The target is the STAS domain of the RsbT co-antagonist protein RsbRA from Bacillus subtilis.

Target sequence: SAPLIPVFENITVMPLVGTIDTERAKRIMENLLNGVVKHRSQVVLIDITGVPVVDTMVAHHIIQASEAVRLVGAKCLLAGIRPEIAQTIVNLGIDLSQVITKNTLQKGIQTALEMT

Starting antibody Fv, with VH and VL each numbered sequentially: VH: EVQLVESGGGLVQPGGSLRLSCAASGFTFSDYDMNWVRQAPGKGLEWVGEIEAKIDGGTTHYAESVKGRFTISRDDSKNSLYLQMNSLKTEDTAVYYCARDYYLGYDGGGFYQTEMPWGQGTTVTVSS VL: DIVMTQTPLSLSVTPGQPASISCKSSQSLVNIYGVNLLNWVLQKPGQSPQRLIYEGSKRDSGVPDRFSGSGSGTDFTLKISRVEAEDVGVYYCMQTSLYLTFGQGTKLEIK

Backbone model:
Amino acid sequence: SAPLIPVFENITVMPLVGTIDTERAKRIMENLLNGVVKHRSQVVLIDITGVPVVDTMVAHHIIQASEAVRLVGAKCLLAGIRPEIAQTIVNLGIDLSQVITKNTLQKGIQTALEMT
Amino acid sequence: EVQLVESGGGLVQPGGSLRLSCAASGFTFSDYDMNWVRQAPGKGLEWVGEIEAKIDGGTTHYAESVKGRFTISRDDSKNSLYLQMNSLKTEDTAVYYCARDYYLGYDGGGFYQTEMPWGQGTTVTVSS
Amino acid sequence: DIVMTQTPLSLSVTPGQPASISCKSSQSLVNIYGVNLLNWVLQKPGQSPQRLIYEGSKRDSGVPDRFSGSGSGTDFTLKISRVEAEDVGVYYCMQTSLYLTFGQGTKLEIK
């Protein structure tokens, strides 16, 4: 599972480290939504720097998480898109146009600050 | 191997314009954020700005000293980074470097900061 | 903006003697993964900057072991245990946490 870390009063980071399978994705979604409510997050960053492989299944779960966060009233950013992940996303034709993305967590946090 | 080659420097009068280029090779240019850094004669290094890879939003960020006068752009089909400098001032005299941005890598066992390759620089002189 | 303050700005050192350079940042440079996003670079006369130390303390490939970095968060130190003639140049600390910001530089000269 992955903890949510409040980095500012209304900004929360979920760092994902390691392989994401279907069972882990379900637990991540549960923890994400519970954490948004608990911390009263306005912006949530999902950081995938530590995710070794992003395939269509992982991308689908990330998009679903982003949509779920929006339904509970928060904004969601995706951070940690390493160049090899970026190349994989392009090669697989994965559409992340509805998700704000940044290649580093620090740039993601800066963007989140500008949104609040 | 990664190579960055700046060009387009020269002598220009205050108020003039100049466009710098940076040719990239040895890596997938379109996947990386890119930076311009400059160094005035006898002075330290100063960040000028960055442009993000398209997947990272494709936006630009500038140091306050150049905001409104300089524009960073990229052409991923040509593996090229550009710096358009307008309304040049004598304090813009410097060697200008392009640099590939860092990122935090992950090898399955740990996180590490990657390299930030630099070019050799191109000289801009702004004087009457 | 992250401000980097470097001291001293100039060093004149007898060959074989140690040197020490301090760098302080206005914000912590350690990320949530415990990585210090602080680098030391050397610019030798007539050359572009070259990285010596990354992550606050790790030597880059080919850097002699007389160079060492220490510190975490906001306070960082570069030490050269025995200065040699080839070490002449300007040393910068550079943060890579958000954008790029440089210290003012420390010019190292041989007496």

Every structure and binding effect here is computed, and none is measured.

## Round 1

We begin with VH phenylalanine 111 to histidine and VL isoleucine 32 to leucine. Predicted affinity is far lower. Originally, VH Phe111 rests on the target's Thr49–Gly50 loop, and VL Ile32 on target Pro15 and Leu105. The edited antibody cannot be placed reliably, so contacts cannot tell us which edit is responsible. The starting design remains our best so far, the incumbent.

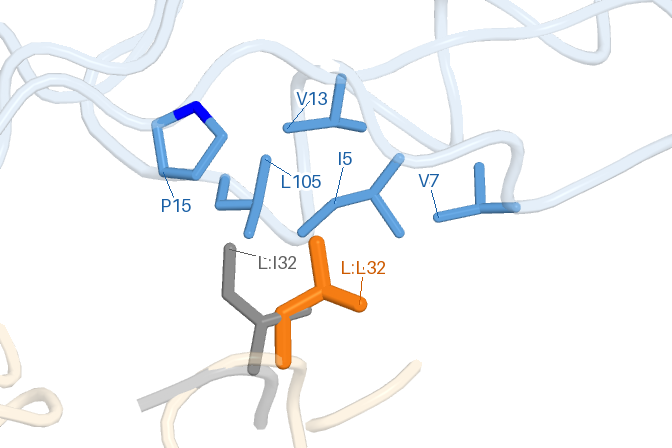
VL isoleucine 32 (gray) to leucine (orange), with target Ile5, Val13, Pro15 and Leu105 in blue. Dashes in these pictures mark polar contacts in a single prediction; the text follows the consensus of the predictions, so the two can differ.

## Round 2

Next come VH tyrosine 103 to asparagine and VL tyrosine 33 to arginine. Computed binding goes down sharply, and both are dropped. VH Tyr103 lies against target Arg82 and Pro83, while VL Tyr33 covers target Pro15 and hydrogen-bonds to Asp47. Losing both rings may cost too much packing, but the new pose is too uncertain to say.

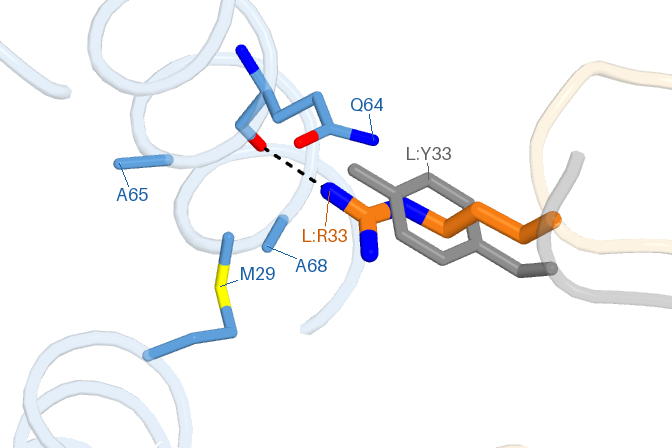
VL tyrosine 33 to arginine, with the old binder overlaid on the new pose, beside target Met29, Gln64, Ala65 and Ala68.

## Round 3

Now VH aspartate 31 to tyrosine accompanies VL isoleucine 32 to leucine. This design is predicted to bind more tightly and becomes the incumbent.

VH Asp31 meets only Pro83 and Gln87 on a target helix. Tyrosine also reaches Ala86 and Val90 there and hydrogen-bonds to Gln87. VL Leu32 adds target Ile5 and Val13 to its neighbours. Both edits cover more nonpolar surface, so either could help. Leucine's presence here also suggests that histidine was the trouble in round 1.

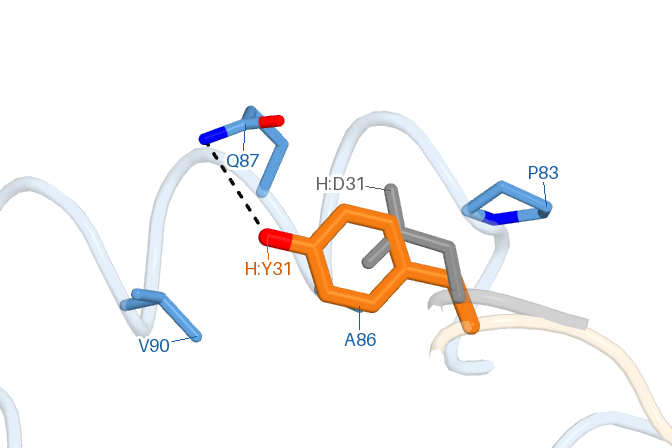
VH aspartate 31 to tyrosine, with target Pro83, Ala86, Gln87 and Val90.

## Round 4

With VH aspartate 33 to leucine and VL serine 97 to phenylalanine, predicted binding is improved, and both carry forward.

VH Leu33 gives up a salt bridge to target Lys107 and a hydrogen bond to Asn103. But where VL Ser97 only grazes target Gln106, phenylalanine presses against it and adds a backbone hydrogen bond. That gain may outweigh the loss.

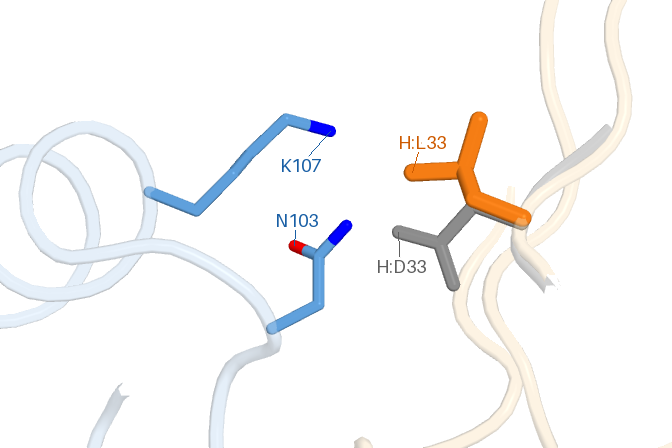
VH aspartate 33 to leucine, with target Asn103 and Lys107.

## Round 5

Three VH edits arrive together: leucine 33 to aspartate, isoleucine 55 to phenylalanine and aspartate 56 to tyrosine. Computed binding goes up, giving a new incumbent.

VH Asp33 restores the bridge to target Lys107. In CDR-H2, Ile55 leans only on target Ile81, whereas phenylalanine also spans Ala86, Ile89, Val90 and Thr101, a largely hydrophobic patch suited to a ring. VH Tyr56 keeps a backbone hydrogen bond to target Lys102 and adds bonds to the backbone of Ile81 and Arg82. We cannot divide the credit.

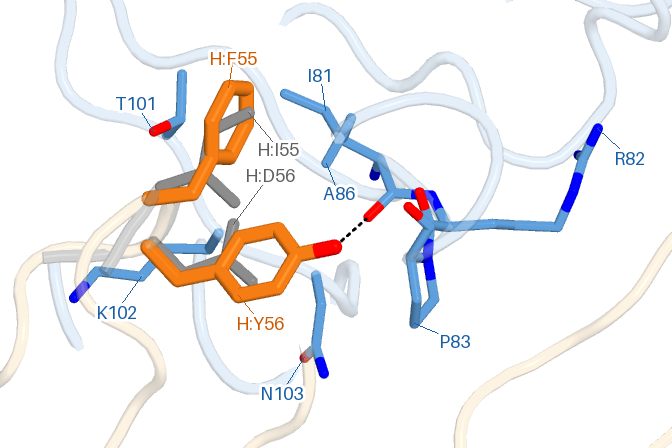
VH isoleucine 55 to phenylalanine and aspartate 56 to tyrosine, with target Ile81, Arg82, Ala86, Thr101 and Lys102.

## Round 6

VH tyrosine 31 to aspartate, paired with VL phenylalanine 97 to serine, is expected to reduce affinity. Aspartate loses target Ala86 and Val90, and serine scarcely reaches target Gln106. Lost packing at either site could contribute. The incumbent stays.

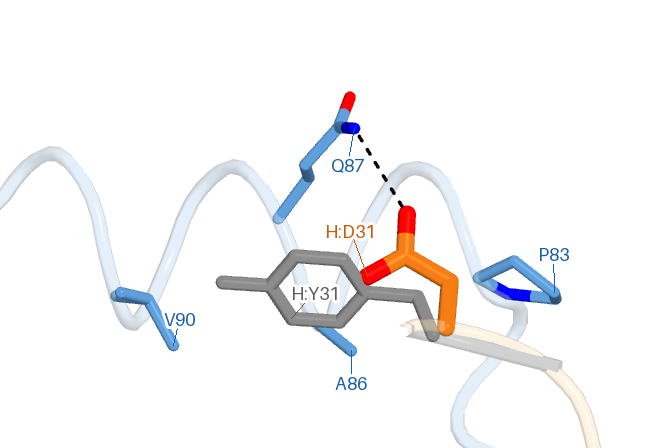
VH tyrosine 31 to aspartate, with target Pro83, Ala86, Gln87 and Val90.

## Round 7

In VH, take tyrosine 31 to aspartate, tyrosine 102 to glycine and tyrosine 103 to phenylalanine. The result is predicted to bind more weakly and is set aside. VH Asp31 hardly meets the target helix, and VH position 102 is peripheral before and after. VH Phe103 still covers target Arg82 and Pro83 but lacks the hydroxyl for bonding to Glu84. This round alone cannot separate these effects.

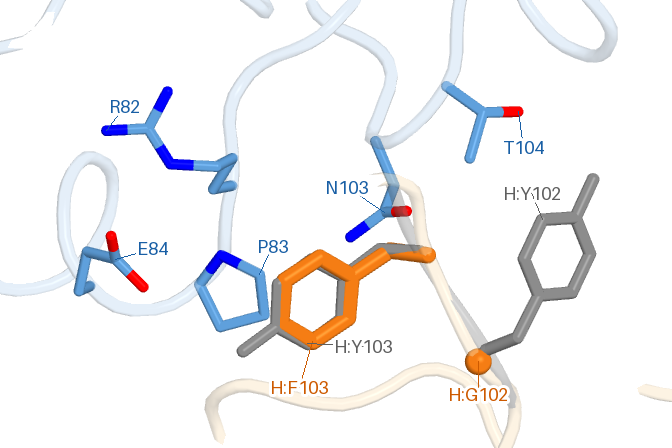
VH tyrosine 102 to glycine and tyrosine 103 to phenylalanine, with target Arg82, Pro83, Glu84 and Asn103.

## Round 8

After VH threonine 59 to glutamine and VL phenylalanine 97 to leucine, predicted binding is essentially unchanged, so the incumbent holds. Either residue at VH 59 merely brushes target Lys102. VL Leu97 still sits against target Gln106, suggesting that this contact needs no ring.

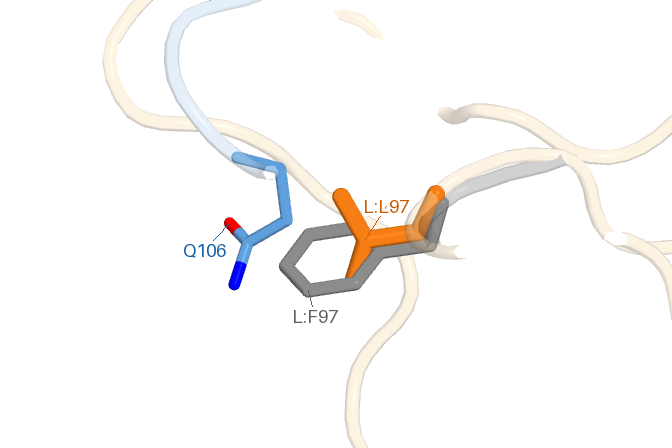
VL phenylalanine 97 to leucine, with target Gln106.

## Round 9

Here we have VH tyrosine 31 to asparagine and VL asparagine 31 to serine. Predicted affinity is about the same, and neither is kept. The VL position only skims target Gln106 either way. VH Asn31 loses target Ala86 and Val90 but touches Pro83 and hydrogen-bonds to Gln87. Notice that aspartate does likewise in round 6, so these contacts alone do not explain the different outcomes.

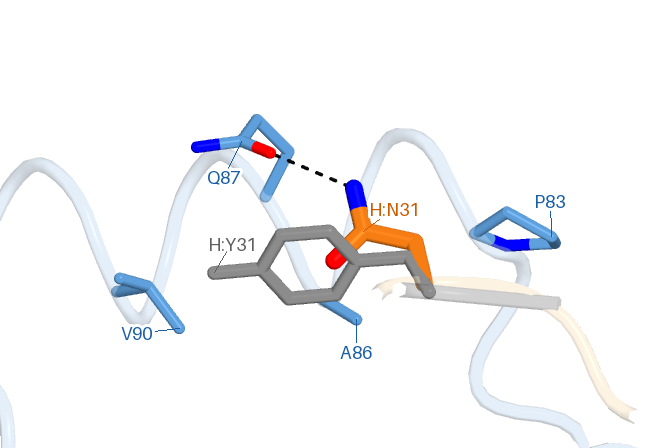
VH tyrosine 31 to asparagine, with target Pro83, Ala86, Gln87 and Val90.

## Round 10

VH glutamate 52 to tyrosine and VL tyrosine 33 to tryptophan leave computed binding about level, and the incumbent in place. Two salt bridges disappear, from VH Glu52 to target Lys102 and from VH Glu50 to target Lys107, though the new tyrosine lies against both lysines. VL Trp33 keeps the hydrogen bond to target Asp47 and also reaches Val17. Gains and losses may cancel.

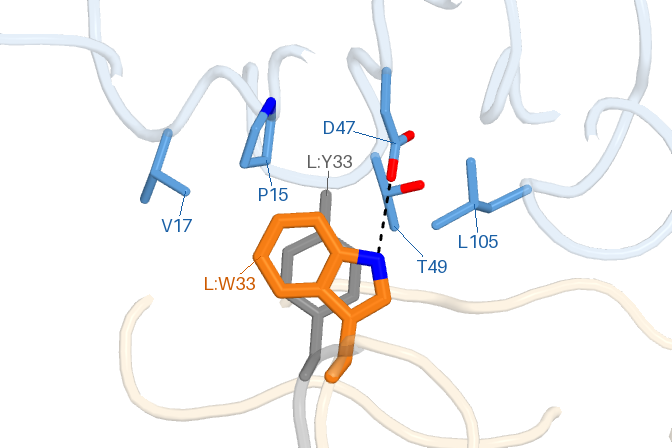
VL tyrosine 33 to tryptophan, with target Pro15, Val17 and Asp47.

## Round 11

Now consider VH tyrosine 31 to alanine with VH tyrosine 32 to isoleucine. Predicted binding is reduced, and the pair is discarded. Isoleucine preserves the contact with target Pro83, but alanine falls short of target Ala86, Gln87 and Val90. Unlike asparagine, it offers no side-chain hydrogen bond in exchange, which may be part of the cost.

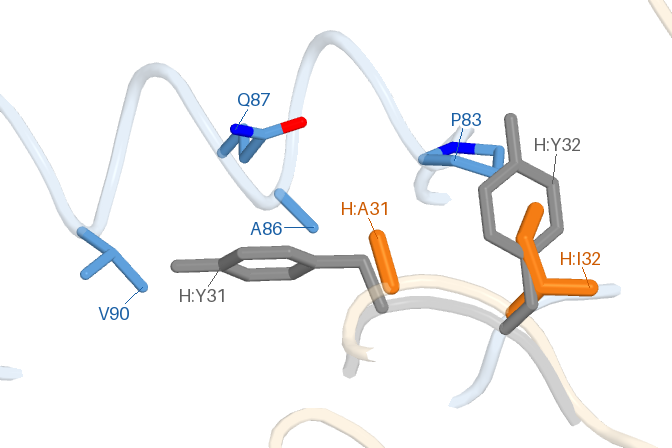
VH tyrosine 31 to alanine and tyrosine 32 to isoleucine, with target Pro83, Ala86, Gln87 and Val90.

## Round 12

VH tyrosine 102 to glycine and tyrosine 103 to phenylalanine return by themselves. Predicted binding is roughly unchanged, and the incumbent stands. The ring at VH 103 stays on target Arg82 and Pro83, and its lost bond to Glu84 appears dispensable. Compare round 7, which differs only by VH Asp31. That residue likely explains the drop there, perhaps because burying a charge against the helix is costly.

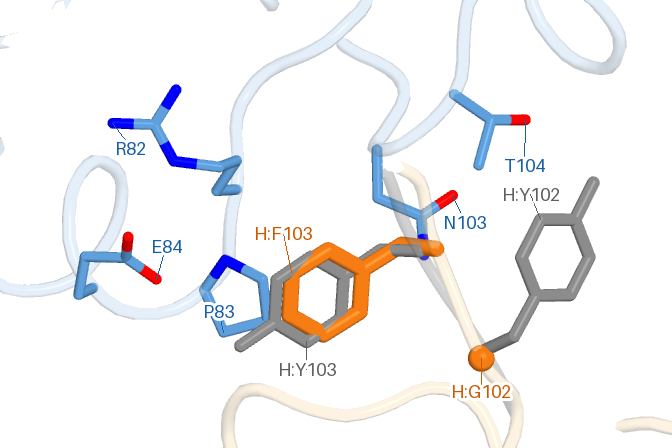
VH tyrosine 102 to glycine and tyrosine 103 to phenylalanine, with target Arg82, Pro83, Glu84 and Thr104.

## Round 13

With VH aspartate 33 to glutamate and VH phenylalanine 55 to isoleucine, predicted affinity is lower, so neither carries forward. Glutamate maintains the bridge to target Lys107. Isoleucine, however, touches only target Ala86 and Leu96, leaving Ile81, Ile89, Val90 and Thr101 behind. Poorer coverage of that patch is the likelier cause, though it is not isolated.

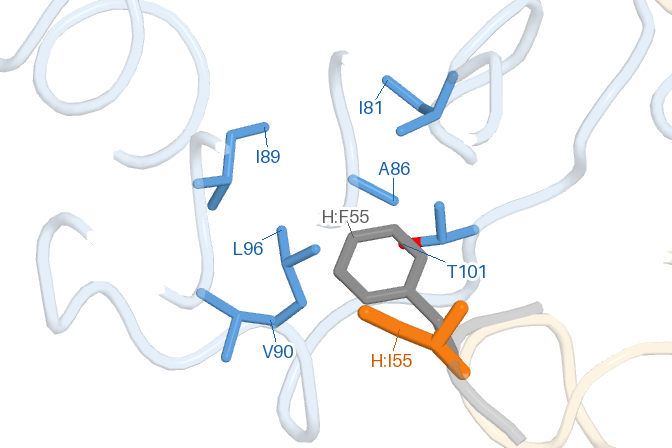
VH phenylalanine 55 to isoleucine, with target Ile81, Ala86, Ile89, Val90, Leu96 and Thr101.

## Round 14

We turn to VH tyrosine 31 to phenylalanine and VL tyrosine 33 to asparagine. Computed binding holds about steady, and the incumbent remains. VH Phe31 covers the same stretch of target helix without a hydroxyl. VL Asn33 loses target Pro15 but still hydrogen-bonds to Asp47, suggesting that this bond matters more than the ring.

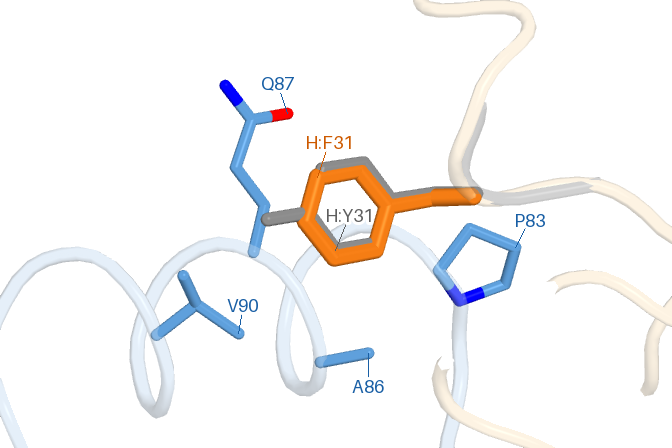
VH tyrosine 31 to phenylalanine, with target Pro83, Ala86, Gln87 and Val90.

## What this target wants

The best design comes from round 5 and is predicted to bind far more tightly than the start. It carries the new residues VH Tyr31, Phe55 and Tyr56, and VL Leu32 and Phe97.

Its sequence: VH: EVQLVESGGGLVQPGGSLRLSCAASGFTFSYYDMNWVRQAPGKGLEWVGEIEAKFYGGTTHYAESVKGRFTISRDDSKNSLYLQMNSLKTEDTAVYYCARDYYLGYDGGGFYQTEMPWGQGTTVTVSS VL: DIVMTQTPLSLSVTPGQPASISCKSSQSLVNLYGVNLLNWVLQKPGQSPQRLIYEGSKRDSGVPDRFSGSGSGTDFTLKISRVEAEDVGVYYCMQTFLYLTFGQGTKLEIK

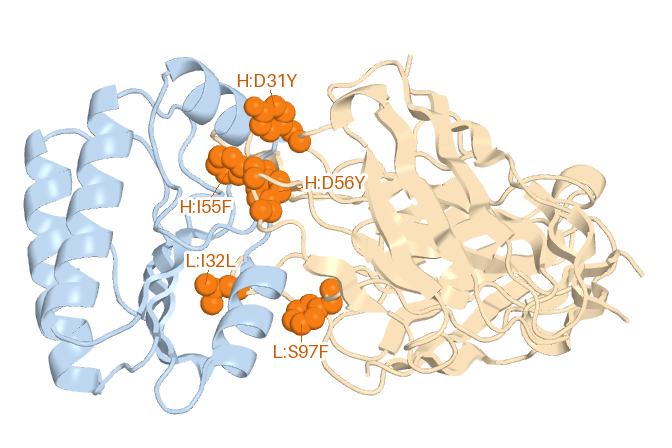
The final complex, with the target pale blue, the binder pale orange and side chains that differ from the start as orange spheres.

The predictions favor aromatic residues at VH 55 and 56, over the target patch around Ile81 and Ala86. At VH 31, they favor a ring or a neutral amide facing target Gln87. Acidic VH residues 33, 50 and 101 pair with target Lys107, and VH Glu52 with target Lys102, though some of these bridges appear exchangeable for packing.

In VL, the favored pattern is leucine at 32, a neutral hydrogen-bond donor at 33 for target Asp47, and phenylalanine or leucine at 97 against target Gln106.

The predictions argue against aspartate at VH 31. More tentatively, since these edits are never isolated, they also disfavor alanine there, arginine at VL 33, and replacing the rings at VH 32, 55, 103 or 111 with smaller side chains.